Q: The target is the Lactococcus lactis RepB C-terminal domain-containing protein: MKSKYTTLLLENMLLSPFEMQDTKIMAGLQVHVYPLYDELKELRGLNSVKDHLSYVASRREEYSEHNIARYLKKAIEQYLPTVKRQDLNHE

The starting binder is a nanobody: EVQLVESGGGLVQPGRSLTLSCAASGSISSKDTMGWYRQAPGKQRELVAAINDEVISYADSVKGRFTISRDNAKNSIYLQMNSLRPEDTALYYCARRGGERPSRMYWGQGTQVTVSS

A model of the two together, with the target as the first chain:
């Protein structure tokens, strides 16, 4: 059974079926990426995860780093602190 | 080496339909992800629809109105766009996320869709 995040990556063209066969890429996603999206989900809910993945997909550029797990790790690591700062602010 | 050529864009009235086509010059696998993106003036490019062996997906803004399909024999994908709205006006790009390792994105040059009274 695929994790919900893996399905979202496929739906957003951030992962291909060929990459799903690569155990190192999938382990990188499971160990380093999905826990950060779990954190976003706990802070803002699943729709925020979907929105961030859709945003990343819309801005996807080819980089010298072709490993999607590393690319996504960088993207969520840049975003998550901004969400945490907003949560620390009181109205 | 894969080249993608879009066609089928044009000027149409709101509420009408249009079919976009994208032909790939090289072989595509059913495990490739093919899709359509669009970019309106002054806006970021957005994913419209994607298709591969695992999923078919759509942006929320087009669900129920647009249908992506694939013809493997012709190395082509299509986007059936029904009930077109002015906000669908954009340059539409065919995109491929291929099966090589590492996977890469390939883009067509785009076909313009304009929905105006």
């Amino acid at each position: 059974m695929k994790s919900k995040y893996t399905t979202l990556l496929l739906e957003n063209m951030l992962l291909s079926p060929f990459e799903m066969q690569d155990t190192k890429i999938m382990a990188g996603l499971q160990v380093h990426v999905y826990p950060l999206y779990d954190e976003l989900k706990e802070l803002r809910g699943l729709n925020s995860v979907k929105d961030h993945l859709s945003y990343v997909a819309s801005r996807r550029e080819e980089y010298s780093e072709h490993n999607i797990a590393r690319y996504l790790k960088k993207a969520i690591e840049q975003y998550l602190p901004t969400v945490k700062r907003q949560d620390l602010n009181h109205e | 080496e894969v080249q993608l050529v879009e066609s089928g864009g044009g000027l149409v009235q709101p509420g009408r339909s249009l079919t976009l086509s994208c032909a790939a010059s090289g072989s595509i696998s059913s495990k490739d992800t093919m899709g359509w993106y669009r970019q309106a003036p002054g806006k970021q490019r957005e994913l419209v629809a994607a298709i591969n062996d695992e999923v078919i997906s759509y942006a929320d803004s087009v669900k129920g109105r647009f249908t992506i399909s694939r013809d493997n024999a012709k190395n082509s994908i299509y986007l059936q766009m029904n009930s077109l709205r002015p906000e669908d006006t954009a340059l539409y790009y065919c995109a491929r996320r291929g099966g090589e390792r590492p996977s890469r994105m390939y883009w067509g040059q785009g076909t313009q869709v304009t929905v105006s009274s």

A: All structures and binding outcomes here are computed predictions, not measurements.

Q: Numbering sequentially along each chain, binder Glu54 forms a salt bridge with target Lys2 and touches Pro17. Any binding benefit from glutamate 54 to valine?

A: Yes, a predicted benefit, making this the working design. Valine loses the salt bridge but touches target Leu10 and Pro17, a nonpolar patch that probably suits it better. Binder Lys31 and Thr33 gain hydrogen bonds to the target backbone.

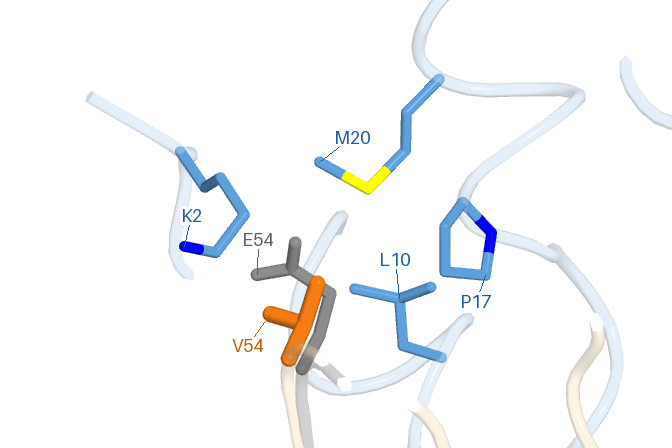
Glutamate 54 (gray) to valine (orange), with target Lys2, Leu10 and Pro17 (blue). Only one of the repeated predictions is pictured each time, with dashes for its possible hydrogen bonds; the description keeps to bonds found in a majority of the models.

Q: Binder Gly98 grazes target Ser16 and Phe18, and Met105 grazes target Met13 and Tyr63. Would glycine 98 to leucine with methionine 105 to arginine make a stronger or weaker binder?

A: Much weaker, by prediction. No reliable binding arrangement emerges, so contacts cannot explain it.

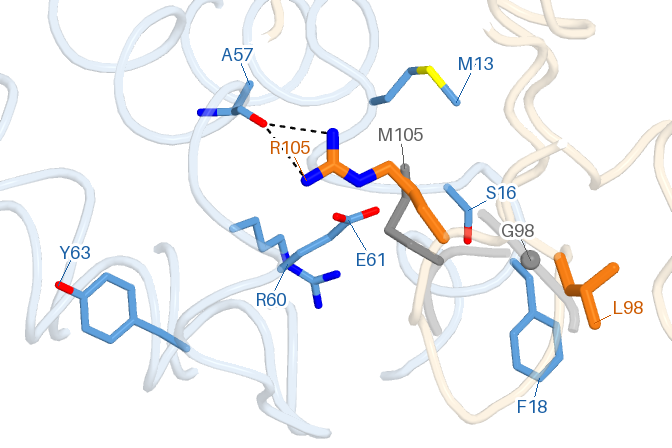
Glycine 98 to leucine and methionine 105 to arginine, with target Met13, Phe18 and Tyr63.

Q: Binder Asp32 brushes target Pro17, while Arg101 has no lasting contact. Do aspartate 32 to leucine and arginine 101 to leucine tighten or loosen the modelled complex?

A: They loosen it greatly. The binder cannot be placed reliably, and those sparse contacts don't say why.

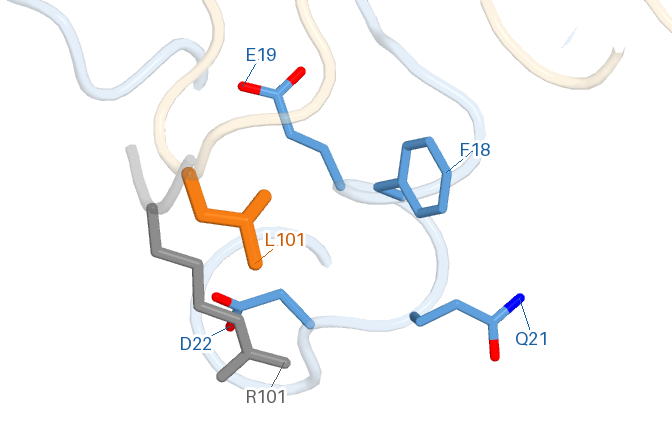
Arginine 101 to leucine, with target Phe18 and Glu19.

Q: Binder Lys31 and Asn52 touch target Pro17; Lys31 also touches target Phe18, their backbones hydrogen-bonded. Do lysine 31 to leucine and asparagine 52 to serine damage binding?

A: They don't; predicted binding improves, and both are kept. Those contacts persist and Leu31 adds target Gln21, though binder Thr33 loses its hydrogen bond. Leucine may suit the proline and phenylalanine rings better, but either mutation could be responsible.

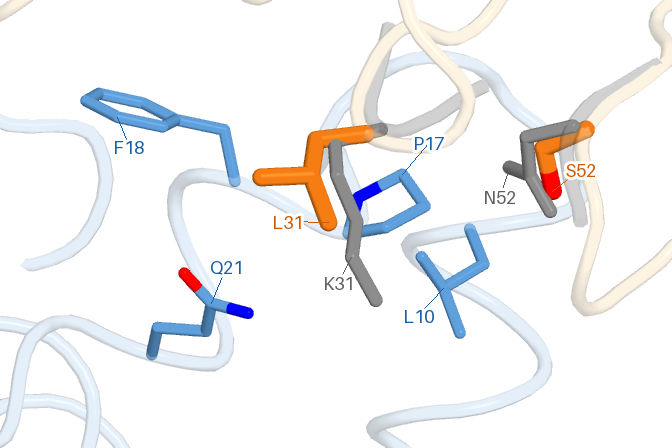
Lysine 31 to leucine and asparagine 52 to serine, with target Pro17, Phe18 and Gln21.

Q: Binder Glu100 skims target Phe18, and Pro102 rests against target His66. Should we expect improvement from glutamate 100 to leucine and proline 102 to threonine?

A: No, expect no meaningful change; neither is kept. Leu100 has no stable contact and Thr102 only grazes target Phe18, suggesting the His66 contact is dispensable.

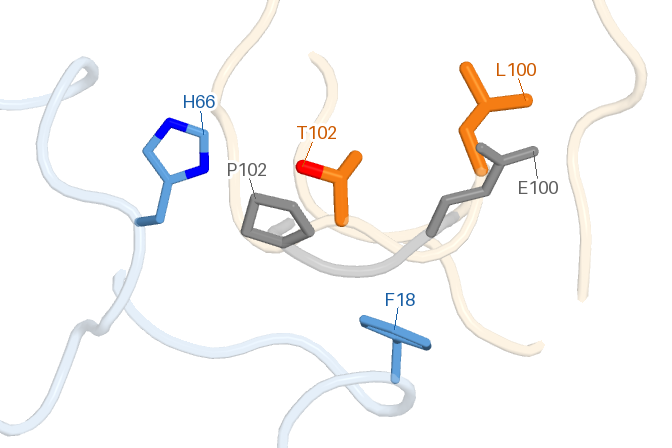
Glutamate 100 to leucine and proline 102 to threonine, with target Phe18 and His66.

Q: Binder Gly35 brushes target Met13; Arg97 lies against target Met13, Leu14 and Leu15 and salt-bridges Glu19. Would glycine 35 to glutamate with arginine 97 to alanine hurt the binder's grip?

A: Yes, predicted binding weakens sharply, leaving no dependable pose. Losing the salt bridge or burying a charge beside target Met13 could each explain it.

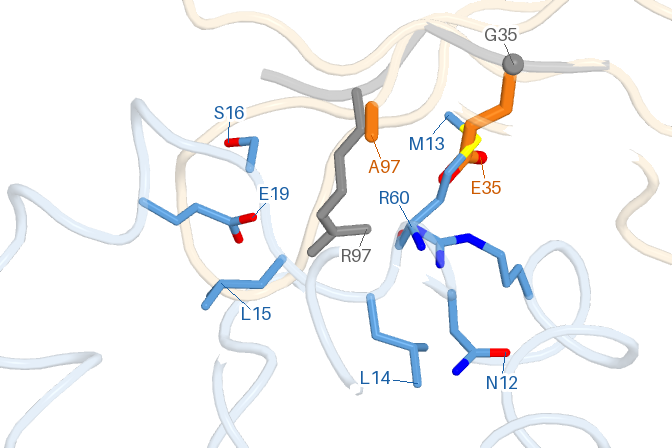
Glycine 35 to glutamate and arginine 97 to alanine, overlaid on the earlier pose, with target Met13 and Glu19.

Q: Binder Thr33 touches target Met13, and Arg101 now touches target Phe18. Any benefit from threonine 33 to asparagine with arginine 101 to histidine?

A: Yes, a predicted benefit, and both join the working design. Asn33 hydrogen-bonds to the backbone of target Leu10 and Leu15 and touches Met13 and Ser16; His101 makes no lasting contact. Asparagine's amide, both donor and acceptor, plausibly suits that exposed backbone, though its effect isn't isolated.

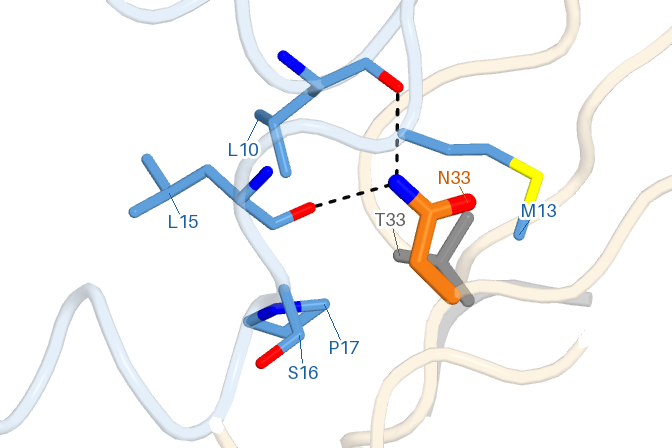
Threonine 33 to asparagine, with target Leu10, Met13 and Leu15.

Q: Binder Asn33 holds those backbone bonds, and Ser57 bonds to target Glu11's backbone. With asparagine 33 to tryptophan and serine 57 to arginine, is the binder stronger or weaker?

A: Far weaker in the prediction, with no credible pose. Bulky replacements probably disrupt these close hydrogen bonds.

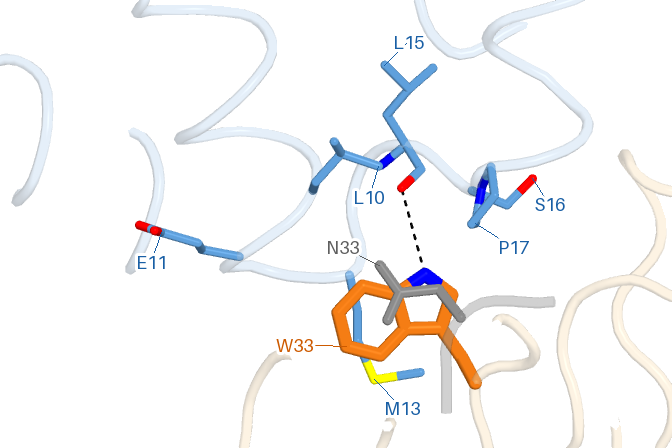
Asparagine 33 to tryptophan, with target Leu10, Met13 and Leu15.

Q: Binder Asp32 grazes target Ser16 and Pro17; Val55 sits against target Leu10 and Glu11. Do aspartate 32 to threonine and valine 55 to leucine tighten or loosen the modelled complex?

A: They loosen it markedly. Thr32 still grazes target Pro17 and Leu55 keeps valine's partners, but binder Leu31 loses target Pro17 and Phe18. Either mutation might displace its loop.

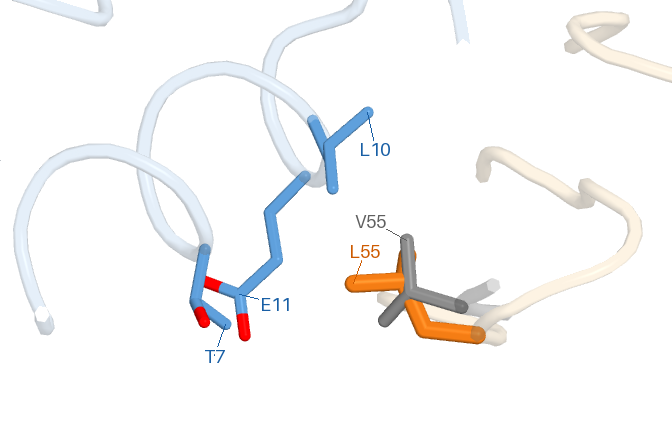
Valine 55 to leucine, with target Leu10 and Glu11.

Q: Binder Ser52 touches target Pro17, and Pro102 now touches target Phe18. Do serine 52 to leucine and proline 102 to arginine damage binding?

A: They do; predicted binding suffers badly, with no trustworthy placement. Leucine may crowd target Pro17, or losing proline may slacken the binder's loop.

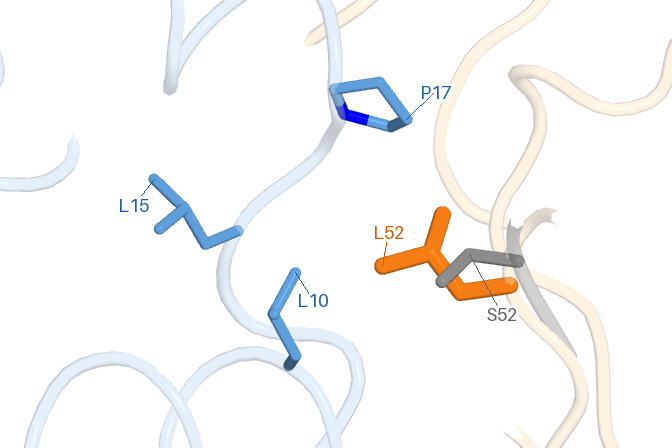
Serine 52 to leucine, with target Leu10, Leu15 and Pro17.

Q: Binder Ile56 and Glu100 lack stable target contacts. Should isoleucine 56 to threonine with glutamate 100 to arginine improve the binder?

A: No, expect little change, probably because neither replacement engages the target. The working design stays.

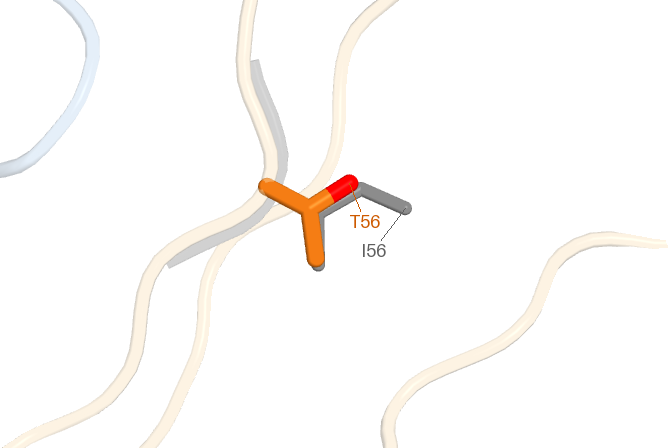
Isoleucine 56 to threonine, with no target residue close enough to draw.

Q: Binder Asp53 only brushes target Pro17. Would aspartate 53 to serine, again with glutamate 100 to arginine, hurt the grip?

A: No, predicted binding holds steady; neither is kept. Ser53 still brushes target Pro17 and Arg100 remains unengaged, suggesting both positions are peripheral.

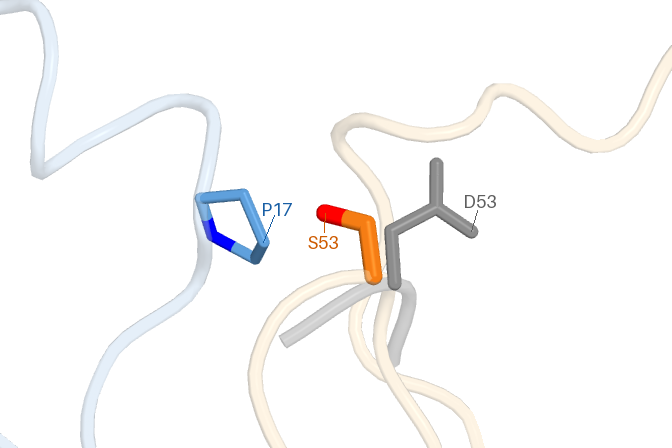
Aspartate 53 to serine, with target Pro17.

Q: Binder Val55 contacts target Leu10 and Glu11. Any benefit from valine 55 to phenylalanine alone?

A: None; it's a large predicted liability. Phenylalanine keeps those partners, but binder Val54 loses target Leu10. Extra bulk here probably disturbs nearby packing, which also fits the leucine result.

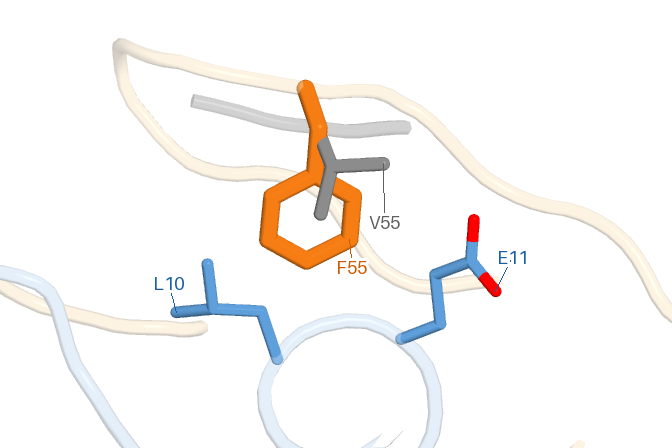
Valine 55 to phenylalanine, with target Leu10 and Glu11.

Q: Binder Asn33 bonds to the target backbone, and Ser52 touches target Pro17. Would asparagine 33 to glutamate with serine 52 to aspartate give a stronger or weaker binder?

A: Much weaker, as modelled, without a convincing pose. Carboxylates cannot donate hydrogen bonds and are costly to bury, which may explain it.

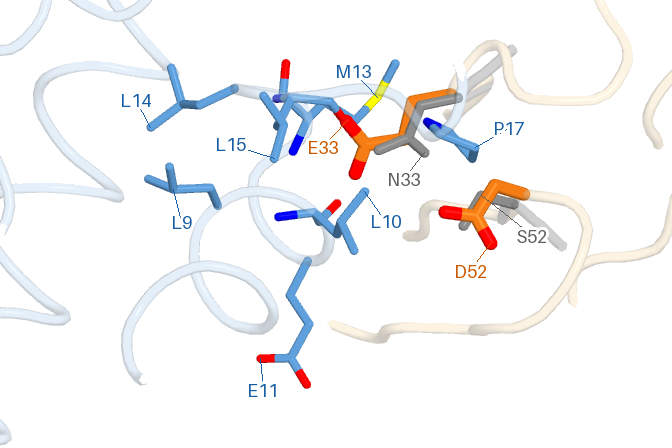
Asparagine 33 to glutamate and serine 52 to aspartate, overlaid on the earlier pose, with target Leu10, Leu15 and Pro17.

Q: Binder Ser30 skims target Pro17, while Asn33 bridges target Leu10 and Leu15. Do serine 30 to tryptophan and asparagine 33 to tryptophan tighten or loosen the modelled complex?

A: They loosen it severely, leaving the placement uncertain. Both designs containing Trp33 fare badly, suggesting it doesn't fit, though neither tests it alone.

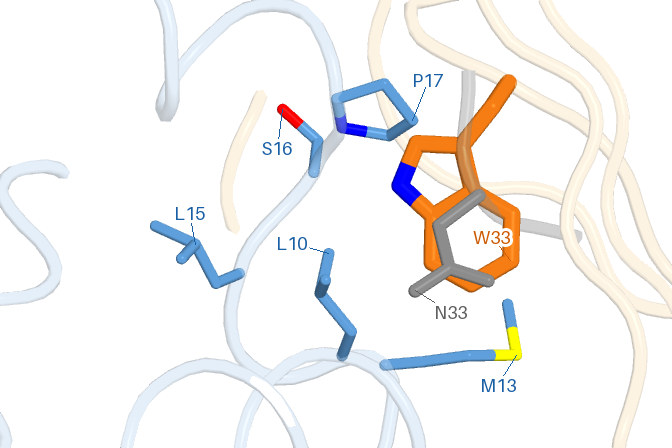
Asparagine 33 to tryptophan, with target Leu10, Leu15 and Pro17.

Q: Binder Arg97 lines target Met13 through Ser16 and salt-bridges Glu19; Ser103 hydrogen-bonds to target Glu19 and His66's backbone. Do arginine 97 to lysine and serine 103 to asparagine damage binding?

A: They don't; predicted binding improves, and both are kept. Lys97 retains target Leu14, Leu15 and the salt bridge. Binder Asn103, Met105 and Arg45 gain hydrogen bonds to the backbone of target Ser64, Glu62 and Arg60, respectively. That network may explain the gain, but neither mutation earns sole credit.

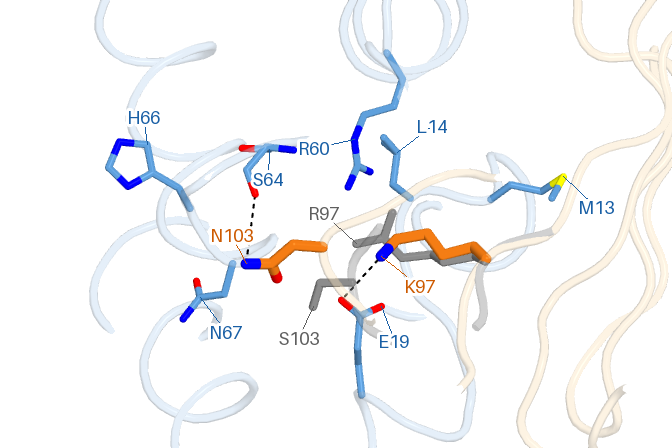
Arginine 97 to lysine and serine 103 to asparagine, with target Leu14, Glu19 and Ser64.

Q: Binder Leu31 touches target Pro17, Phe18 and Gln21, and Met105 touches target Arg60 and Glu62. Should we expect improvement from leucine 31 to tyrosine and methionine 105 to tyrosine?

A: No, expect a steep decline, with no reliable pose. Both positions make backbone hydrogen bonds, which the larger rings might pull apart.

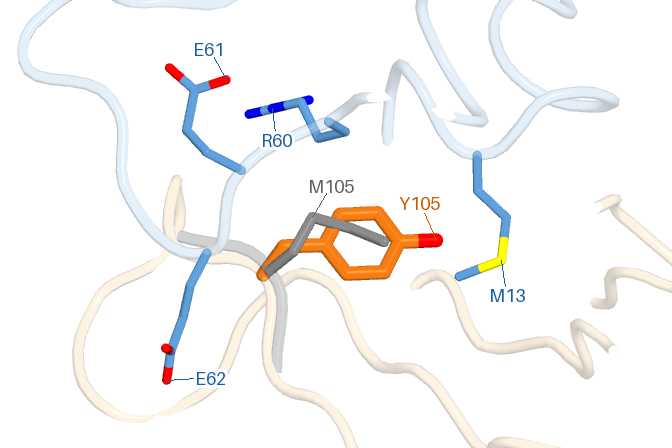
Methionine 105 to tyrosine, overlaid on the earlier pose, with target Arg60 and Glu62.

Q: Which design is best overall?

A: The one combining leucine 31, asparagine 33, serine 52, valine 54, lysine 97, histidine 101 and asparagine 103. It has a confidently modelled interface and far better predicted binding than the start: EVQLVESGGGLVQPGRSLTLSCAASGSISSLDNMGWYRQAPGKQRELVAAISDVVISYADSVKGRFTISRDNAKNSIYLQMNSLRPEDTALYYCARKGGEHPNRMYWGQGTQVTVSS

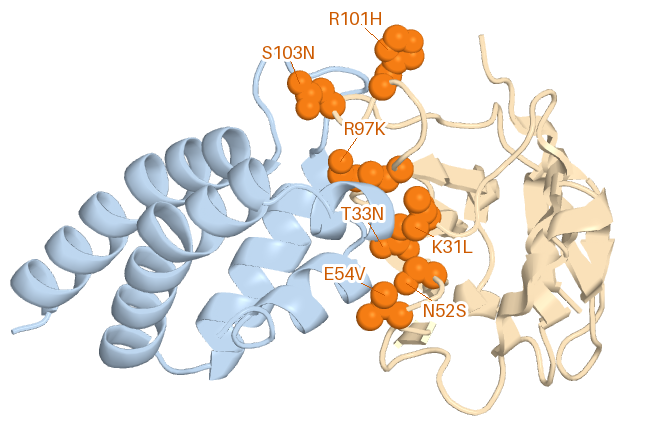
The final complex, with the target pale blue, the binder pale orange and mutated side chains as orange spheres.

Q: What does this target want from a binder?

A: The predictions favor snug nonpolar packing along target Leu10 to Phe18. Binder Leu31 covers target Pro17 and Phe18, binder Val54 and Val55 meet target Leu10, and binder Tyr37, Leu47, Ala50 and Ala95 surround target Met13.

They also favor compact, neutral polar side chains at binder positions 33, 57 and 103 to bond with the target backbone, a small residue at 52, and a positive charge at 97 facing target Glu19. Binder positions 53, 56 and 100 appear tolerant but offer little.

The clearest thing to avoid is extra bulk at binder position 55. Paired mutations also argue, less certainly, against large rings at 31, 33 and 105, and negative charges at 33, 35 and 52.